# Reshaping a nanobody against a bacterial phospholipase

The target is a phospholipase from an unclassified member of the Rhodospirillaceae, or possibly one domain of it. The site consists mostly of loops, with some helix and strand, and offers both hydrophobic side chains and exposed backbone.

Target sequence: MLSGPQIPPQSGNAKQLVVFIHGYGADGNDLIGLAPYFAALLPDALFISPHGWERCEMGMGRQWFSLGGWQPGLDWPAKAWDEILSCGKMLNGWLDATLAENNIAPENLALIGFSQGTMMSLHVGLRRVVPPAAILGYSGALMGQSVLSEEIISRPPVLLVHGEQDPIVSFSEMASAEKKLKELNVPVQTYARPGLPHGIDDEGIARGAQFLAAAFGAT

Starting nanobody (VHH): EVQLVESGGGVVQPGGSLRLSCAASGSTSDIAIMAWYRQAPGKQRELVALIYNGIVLRSADSVKGRFTISRVNAKDTVYLQMNSLRPEDTALYYCYMQPLRVLNPRDYWGQGTLVTVSS

Predicted structure:
């Protein structure tokens, strides 16, 4: 099972689970430091940031799936898709176990992804039997759009935040994801960040925190 | 603070080759995003090729098969090998780097090195 850092709820009573899913080449320590910004609006949230299940094939850090065959704007190679499917099954099982261990109902889950982690958060969150309260995706893409109409199970609210100057994951991926999600009746919002390369700025965090607080208040 | 210094530009005949180099001060890791961009006269700056963690993530269609980006991790240097050069490759070539940092990232640009392809 996955391990990683966590931050207990400020209130001492865990009513929601918020899971950070980091990007390629990082680990669970990368995003957990963002938890205090979200916790200010979510005093009952337990934050967990699991380490990616694989070591990167090159360099340092962890990954959810290999980037060896990745190309922006194209459908993934068959091998990469198989890895996304396998990782998605493992993440889904880990989420179920983690929710049960903490006595948190599955509708009180939110996923926060960055880059590759957004790709996995969208993949898993849209295929959960009980929809999470929200998916917050930073600097990512919607993978497997050609099969999503056949595979989608749930339609949680989604917020996508993306830097206009992102050289890694093209800014156009946000519009592409939005279009597909709207076609499938997923409530989706987007928030473009002028001047931002691959990363998250203060405005993106503030908007994300407001989005999660609203989503948990609606549930 | 990161500083990027490009070299290797010059004048070359069509069909020729050049190798651009970019030395990055303050970079000690293969976790930085590094790229080459170019700007032809009167045109917008465009991405040529991008490398991250030893993996080439992007290469512009117009240069695919002719230009190769590479990085020597121990030397904090990124290269652009340019083969089969064409007049339309004439541009100011910029080195780009973004240290991997999620919160409030910064990016860095070199001053550029001029490549002229003419007979």
């Amino acid at each position: 099972m996955l391990s990683g850092p966590q931050i207990p709820p400020q209130s001492g009573n865990a009513k929601q689970l918020v899971v950070f899913i980091h990007g390629y080449g990082a680990d669970g320590n990368d995003l957990i430091g963002l938890a205090p910004y979200f916790a200010a609006l979510l005093p009952d949230a337990l934050f967990i940031s699991p380490h990616g299940w694989e070591r990167c094939e090159m360099g340092m850090g962890r990954q959810w799936f290999s980037l060896g065959g990745w190309q922006p704007g194209l459908d993934w190679p068959a091998k990469a898709w198989d890895e996304i499917l396998s990782c998605g099954k493992m993440l889904n099982g880990w989420l179920d176990a983690t929710l049960a261990e903490n006595n948190i109902a599955p509708e009180n889950l939110a996923l926060i992804g960055f880059s590759q982690g957004t790709m996995m958060s969208l993949h898993v969150g849209l295929r959960r039997v009980v929809p999470p309260a929200a998916i917050l995706g930073y600097s990512g893409a919607l993978m497997g759009q050609s099969v999503l109409s056949e595979e989608i199970i749930s339609r949680p609210p989604v917020l996508l935040v993306h830097g206009e100057q992102d050289p890694i994951v093209s800014f156009s991926e946000m519009a592409s994801a939005e279009k597909k999600l709207k076609e499938l009746n997923v409530p989706v919002q987007t928030y473009a960040r002028p001047g931002l390369p691959h990363g998250i700025d203060d405005e993106g965090i503030a908007r994300g925190a407001q989005f999660l607080a609203a989503a948990f208040g609606a549930t | 603070e990161v500083q990027l210094v490009e070299s290797g530009g010059g004048v070359v005949q069509p069909g020729g080759s050049l190798r651009l180099s970019c030395a990055a001060s303050g970079s000690t890791s293969d976790i930085a995003i590094m790229a080459w961009y170019r700007q032809a006269p009167g045109k917008q700056r465009e991405l040529v090729a991008l490398i991250y963690n030893g993996i080439v993530l992007r290469s512009a269609d117009s240069v695919k098969g002719r230009f190769t980006i590479s990085r020597v991790n121990a030397k904090d240097t990124v290269y652009l090998q340019m083969n089969s050069l064409r007049p339309e490759d004439t541009a100011l070539y910029y080195c780009y780097m973004q240290p991997l940092r999620v919160l409030n990232p910064r990016d860095y640009w070199g001053q550029g090195t001029l490549v002229t392809v003419s007979s």

All structures and outcomes here are model predictions, not laboratory findings. Numbering runs sequentially along each chain, without an antibody scheme. Each trial alters the current lead, the best design so far, whose CDR2 and CDR3 loops make most of the starting contacts.

## Trial 1: tyrosine 52 to serine, leucine 57 to valine, valine 102 to leucine

With Ser52 and Val57 in CDR2 and Leu102 in CDR3, predicted affinity falls sharply. Ser52 loses tyrosine's packing and hydrogen bond with target Tyr24, and Val57 lets go of target Trp70 and Ile168. Leu102 adds target Asp30 and Leu34. The shrunken CDR2 side chains are plausible culprits, though no change is isolated.

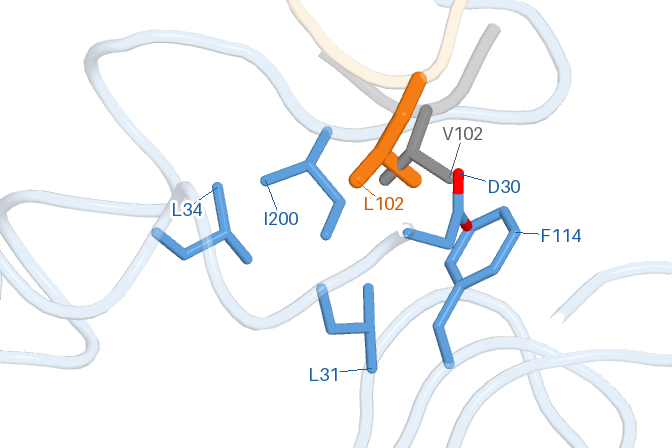
Valine 102 (gray) to leucine (orange), with target Asp30, Leu31, Leu34, Phe114 and Ile200 in blue. These views use one predicted model apiece and draw its polar contacts as dashes; the text counts only contacts that most of the models share.

## Trial 2: leucine 100 to lysine

Lysine at this CDR3 position is predicted to be beneficial and joins the current lead. Leucine only grazes target Tyr24, whereas lysine hydrogen bonds to the backbone of target Gly25. A long, polar side chain may make better use of that loop.

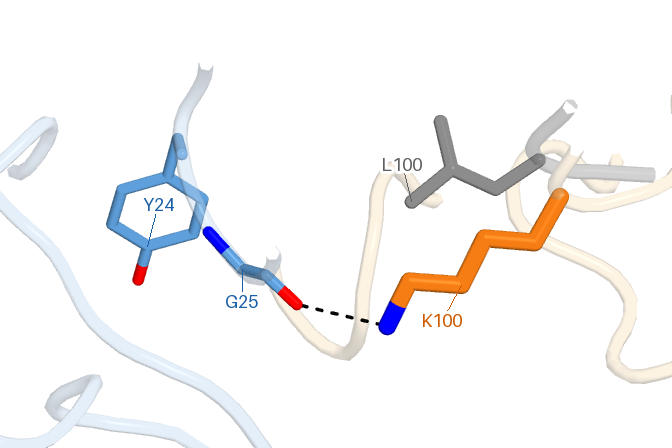
Leucine 100 to lysine, beside target Tyr24 and Gly25.

## Trial 3: leucine 50 to proline, tyrosine 96 to lysine, lysine 100 to phenylalanine

The modelled interaction gets weaker with Pro50, Lys96 and Phe100, so none is kept. Phe100 trades the bond to target Gly25 for contact with Ala26 and Asp30. Lys96 hardly reaches target Pro167, where tyrosine rested, and Pro50 shifts from target Ile168 to Pro167. Any of these could contribute.

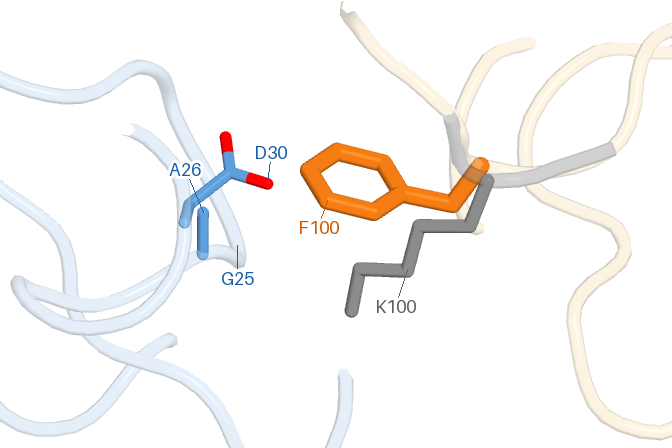
Lysine 100 to phenylalanine, near target Gly25, Ala26 and Asp30.

## Trial 4: tyrosine 52 to leucine, tyrosine 96 to histidine, valine 102 to asparagine

Combining Leu52, His96 and Asn102 is predicted to be strongly deleterious. The variant cannot be placed reliably, so its contacts are unknown. In the current lead, Val102 sits among target Leu31, Phe114 and Ile200, a greasy setting that probably suits asparagine poorly, but losing either tyrosine may also matter.

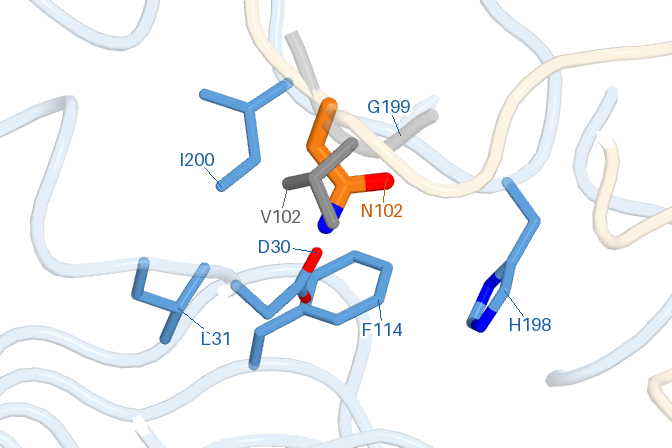
Valine 102 to asparagine, among target Leu31, Phe114 and Ile200.

## Trial 5: glutamine 98 to lysine

Predicted affinity drops steeply with Lys98 in CDR3. Both residues hydrogen bond to the backbone of target His198, but packing moves from Pro197 to His198. Meanwhile, binder Tyr52 loses target Leu67 and Ile168, suggesting that the longer, charged side chain unsettles the wider interface.

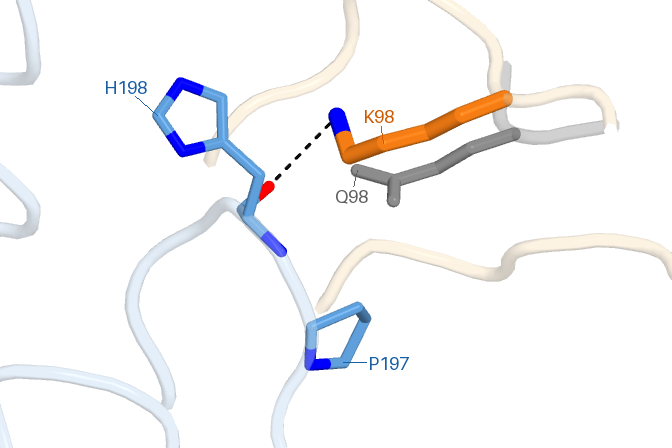
Glutamine 98 to lysine, beside target Pro197 and His198.

## Trial 6: asparagine 53 to phenylalanine

Phe53 in CDR2 makes the modelled interaction stronger and is carried forward. Asparagine touches target Tyr24 and hydrogen bonds to its backbone, while phenylalanine lies against both Tyr24 and Gly25. Covering this loop with a broad ring appears to be worth more than the bond.

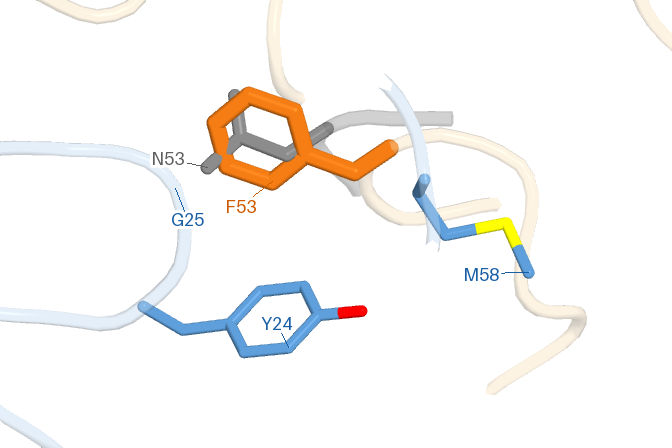
Asparagine 53 to phenylalanine, with target Tyr24, Gly25 and Met58.

## Trial 7: tyrosine 52 to leucine, arginine 58 to isoleucine, leucine 103 to tryptophan

Leu52, Ile58 and Trp103 together bring a large fall in predicted affinity, with no dependable structure to explain it. In the current lead, Tyr52 spans target Tyr24, Leu67 and Ile168, Arg58 bonds to target Pro167, and Leu103 meets target Leu34. Losing the ring at 52 is one possible cause.

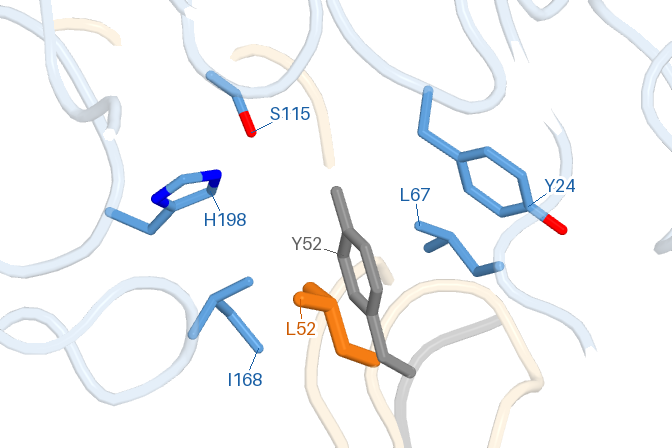
Tyrosine 52 to leucine, overlaid on the earlier design's pose, near target Tyr24, Leu67 and Ile168.

## Trial 8: arginine 58 to lysine

Lys58 in CDR2 is predicted to be neutral, and arginine stays. Lysine keeps the hydrogen bond to the backbone of target Pro167 and adds one to Ile168. Either flexible, positive side chain seems able to reach this loop.

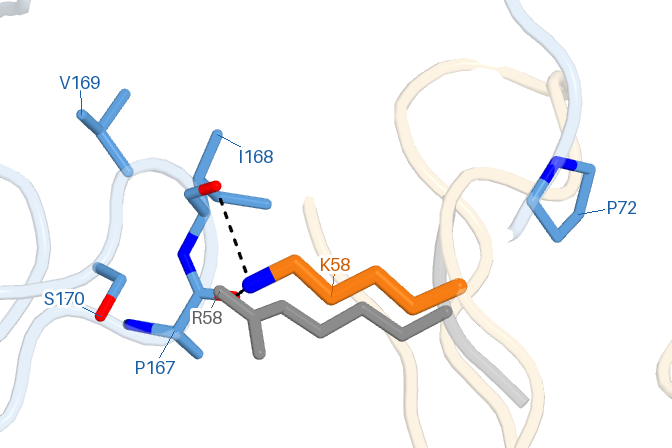
Arginine 58 to lysine, alongside target Pro167 and Ile168.

## Trial 9: glycine 54 to arginine, leucine 57 to tyrosine, tyrosine 96 to phenylalanine

Predicted affinity falls with Arg54, Tyr57 and Phe96. Arg54 gains firmer contact with target Met58, while Tyr57 bonds to the backbone of target Ile168 but leaves Trp70. Binder position 96 remains peripheral. The contacts do not clearly explain the decline.

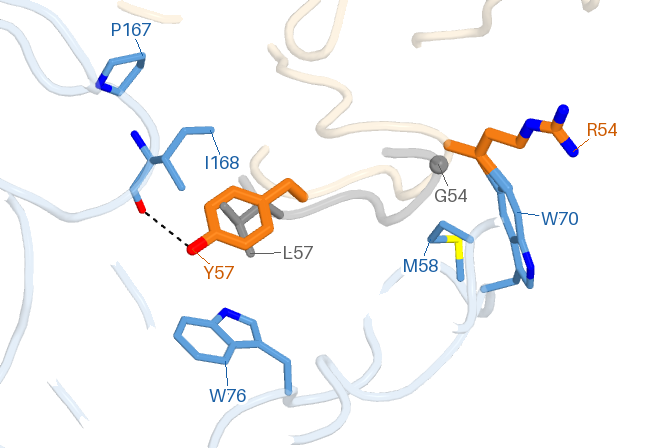
Leucine 57 to tyrosine and glycine 54 to arginine, with target Met58, Trp70 and Ile168.

## Trial 10: phenylalanine 53 to glycine

The modelled interaction gets much weaker with Gly53. Packing against target Tyr24 and Gly25 vanishes, leaving a faint touch on Met58. Phenylalanine outperforms both asparagine and glycine here, consistent with a need to cover that surface. Glycine may also loosen CDR2.

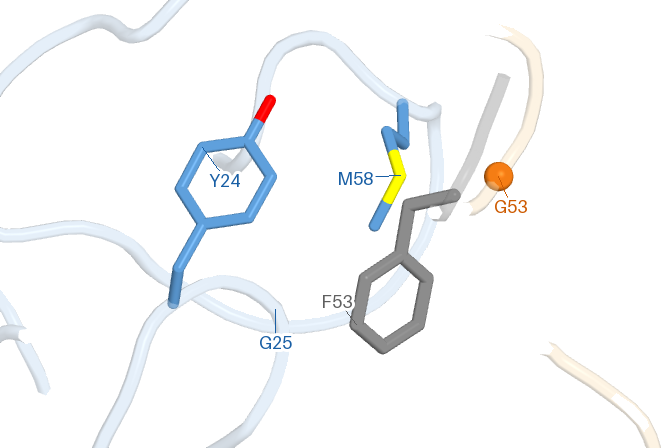
Phenylalanine 53 to glycine, near target Tyr24, Gly25 and Met58.

## Trial 11: isoleucine 55 to leucine

Leu55 leaves predicted affinity about the same and is not adopted. This CDR2 residue keeps target Met58 and Leu67 while losing Tyr24. The two hydrophobic isomers apparently fill the space comparably well.

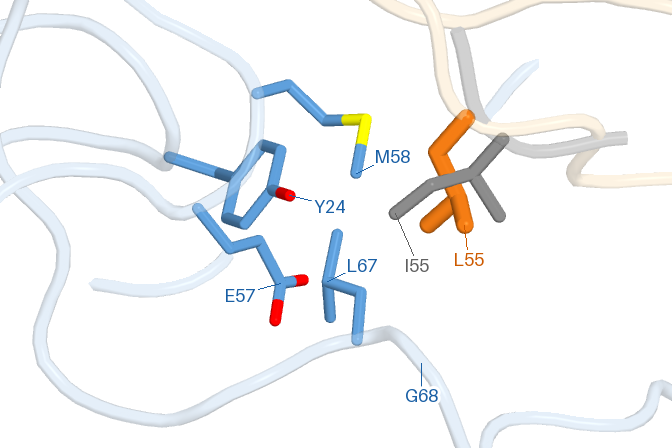
Isoleucine 55 to leucine, among target Tyr24, Met58 and Leu67.

## Trial 12: methionine 34 to aspartate, isoleucine 55 to leucine, aspartate 107 to glutamate

Predicted affinity rises with Asp34, Leu55 and Glu107, and all three enter the current lead. Leu55 exchanges target Tyr24 for Gly68, and the longer Glu107 in CDR3 settles against target Pro197. Position 34 in CDR1 has no lasting target contact before or after.

Elsewhere, binder Tyr52 gains a hydrogen bond to target His198 and binder Phe53 reaches target Met60, although binder Lys100 loses its bond to target Gly25. Since Leu55 alone is neutral, the gain probably involves the other changes or the combination.

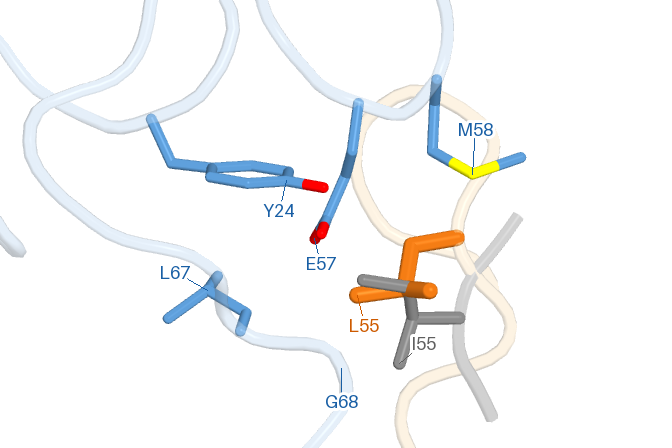
Isoleucine 55 to leucine, with target Met58, Leu67 and Gly68.

## Trial 13: leucine 50 to methionine, tyrosine 52 to phenylalanine, leucine 55 to alanine

Met50, Phe52 and Ala55 are jointly predicted to be highly deleterious. Met50 preserves contact with target Pro167 and Ile168. Phe52, lacking a hydroxyl, loses target His198, and little Ala55 gives up target Leu67 and Gly68. Either loss could be responsible.

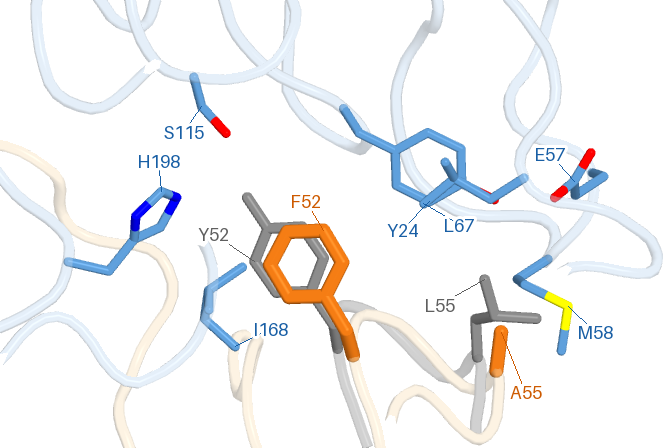
Tyrosine 52 to phenylalanine and leucine 55 to alanine, near target Tyr24, Met58, Leu67 and His198.

## Trial 14: arginine 58 to leucine

The modelled interaction holds steady with Leu58, so arginine remains. Hydrogen bonds to the backbone of target Pro167 and Ile168 give way to packing against Pro72. With lysine also tolerated, this position seems undemanding.

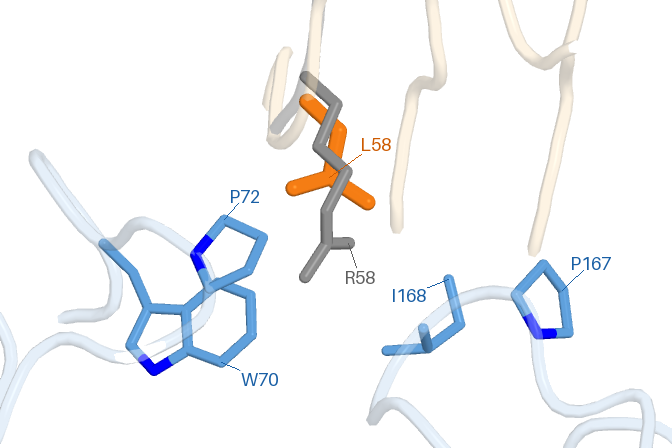
Arginine 58 to leucine, beside target Pro72, Pro167 and Ile168.

## Trial 15: leucine 103 to isoleucine

Ile103 in CDR3 is predicted to be neutral and is not kept. It retains target Leu34 but loses Tyr37, suggesting some latitude in how a hydrophobic side chain meets this helical patch.

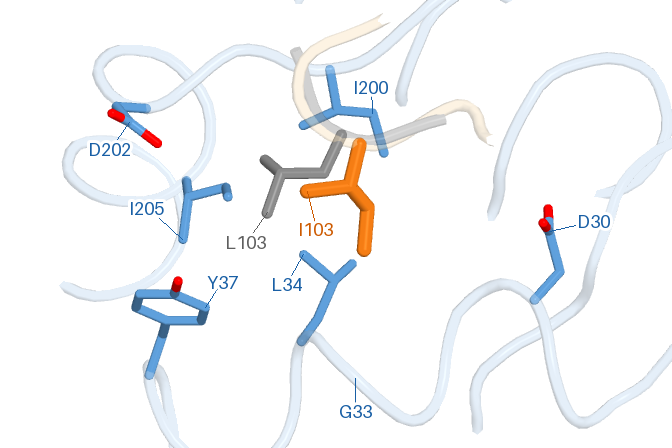
Leucine 103 to isoleucine, with target Leu34, Tyr37 and Ile205.

## Trial 16: glutamine 98 to tyrosine

Tyr98 weakens the modelled interaction. It keeps the backbone bond to target His198 and adds packing there and on Pro197, but binder Pro105 loses target Leu196 and Pro197. As with lysine, a larger residue may disturb other contacts.

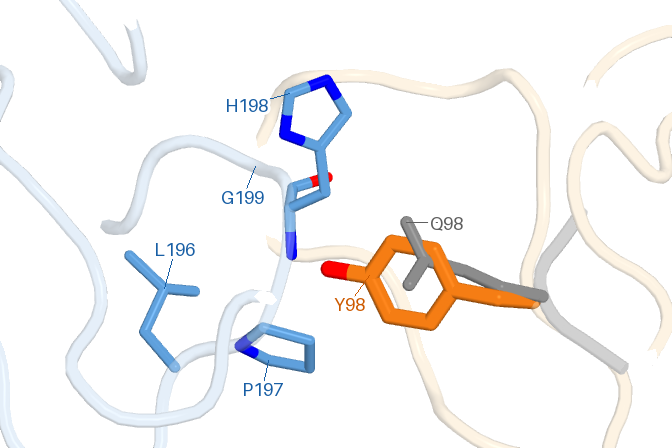
Glutamine 98 to tyrosine, alongside target Leu196, Pro197 and His198.

## Trial 17: leucine 50 to phenylalanine

Phe50 in CDR2 is predicted to be deleterious. Leucine touches target Pro167 and Ile168, while the ring keeps only Ile168. Binder Leu57 and Arg58 also lose contacts with that pair, perhaps through crowding.

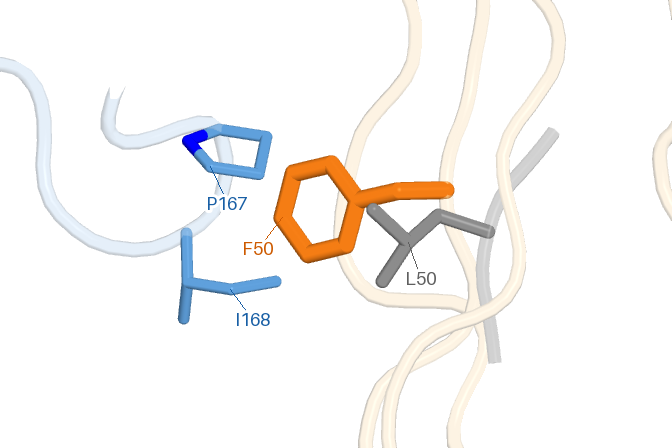
Leucine 50 to phenylalanine, beside target Pro167 and Ile168.

## Trial 18: tyrosine 52 to methionine

Predicted affinity falls sharply with Met52. It still touches target Tyr24 and Ile168, but loses Leu67 and His198, hydrogen bond included. A flexible, nonpolar chain apparently cannot replace a rigid ring tipped with a hydroxyl.

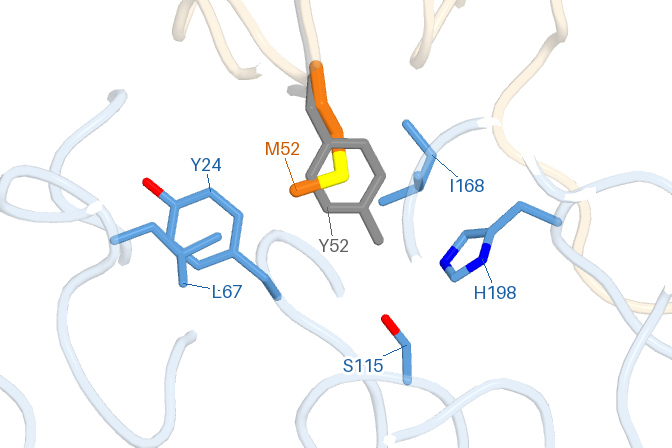
Tyrosine 52 to methionine, among target Tyr24, Leu67, Ile168 and His198.

## The resulting design

The overall best comes from trial 12, with far higher predicted affinity than the start and a confidently modelled interface. It carries methionine 34 to aspartate, asparagine 53 to phenylalanine, isoleucine 55 to leucine, leucine 100 to lysine and aspartate 107 to glutamate.

Final sequence: EVQLVESGGGVVQPGGSLRLSCAASGSTSDIAIDAWYRQAPGKQRELVALIYFGLVLRSADSVKGRFTISRVNAKDTVYLQMNSLRPEDTALYYCYMQPKRVLNPREYWGQGTLVTVSS

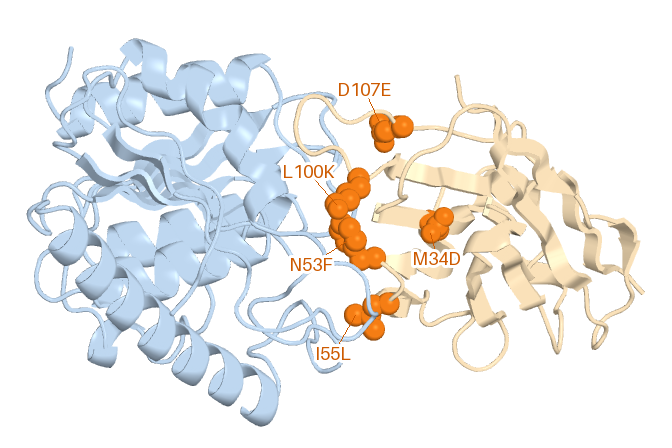
The final complex, with the target pale blue, the binder pale orange and side chains that differ from the start as orange spheres.

## What this target wants from a binder

In CDR2, the predictions favor aromatic residues supported by medium-sized hydrophobic ones. Binder Tyr52 bridges target Tyr24, Leu67, Ile168 and His198, and every variant replacing it fares much worse, though only methionine is tested alone. Binder Phe53 covers target Tyr24 and Gly25. Leucine suits positions 50 and 57 beside target Ile168, and either leucine or isoleucine suits 55.

In CDR3, they favor Gln98 bonding to the backbone of target His198, and lysine over leucine at 100, although its hydrogen bond does not persist. Val102 and leucine or isoleucine at 103 meet the hydrophobic patch around target Leu31 and Leu34. Binder Asn104 and Pro105, never varied, hold the target stretch from Leu196 to Asp202.

Binder position 58 accepts arginine, lysine or leucine. The predictions argue against replacing Tyr52, stripping the side chain from 53, or adding bulk at 50 or 98, where a larger residue can cost contacts elsewhere.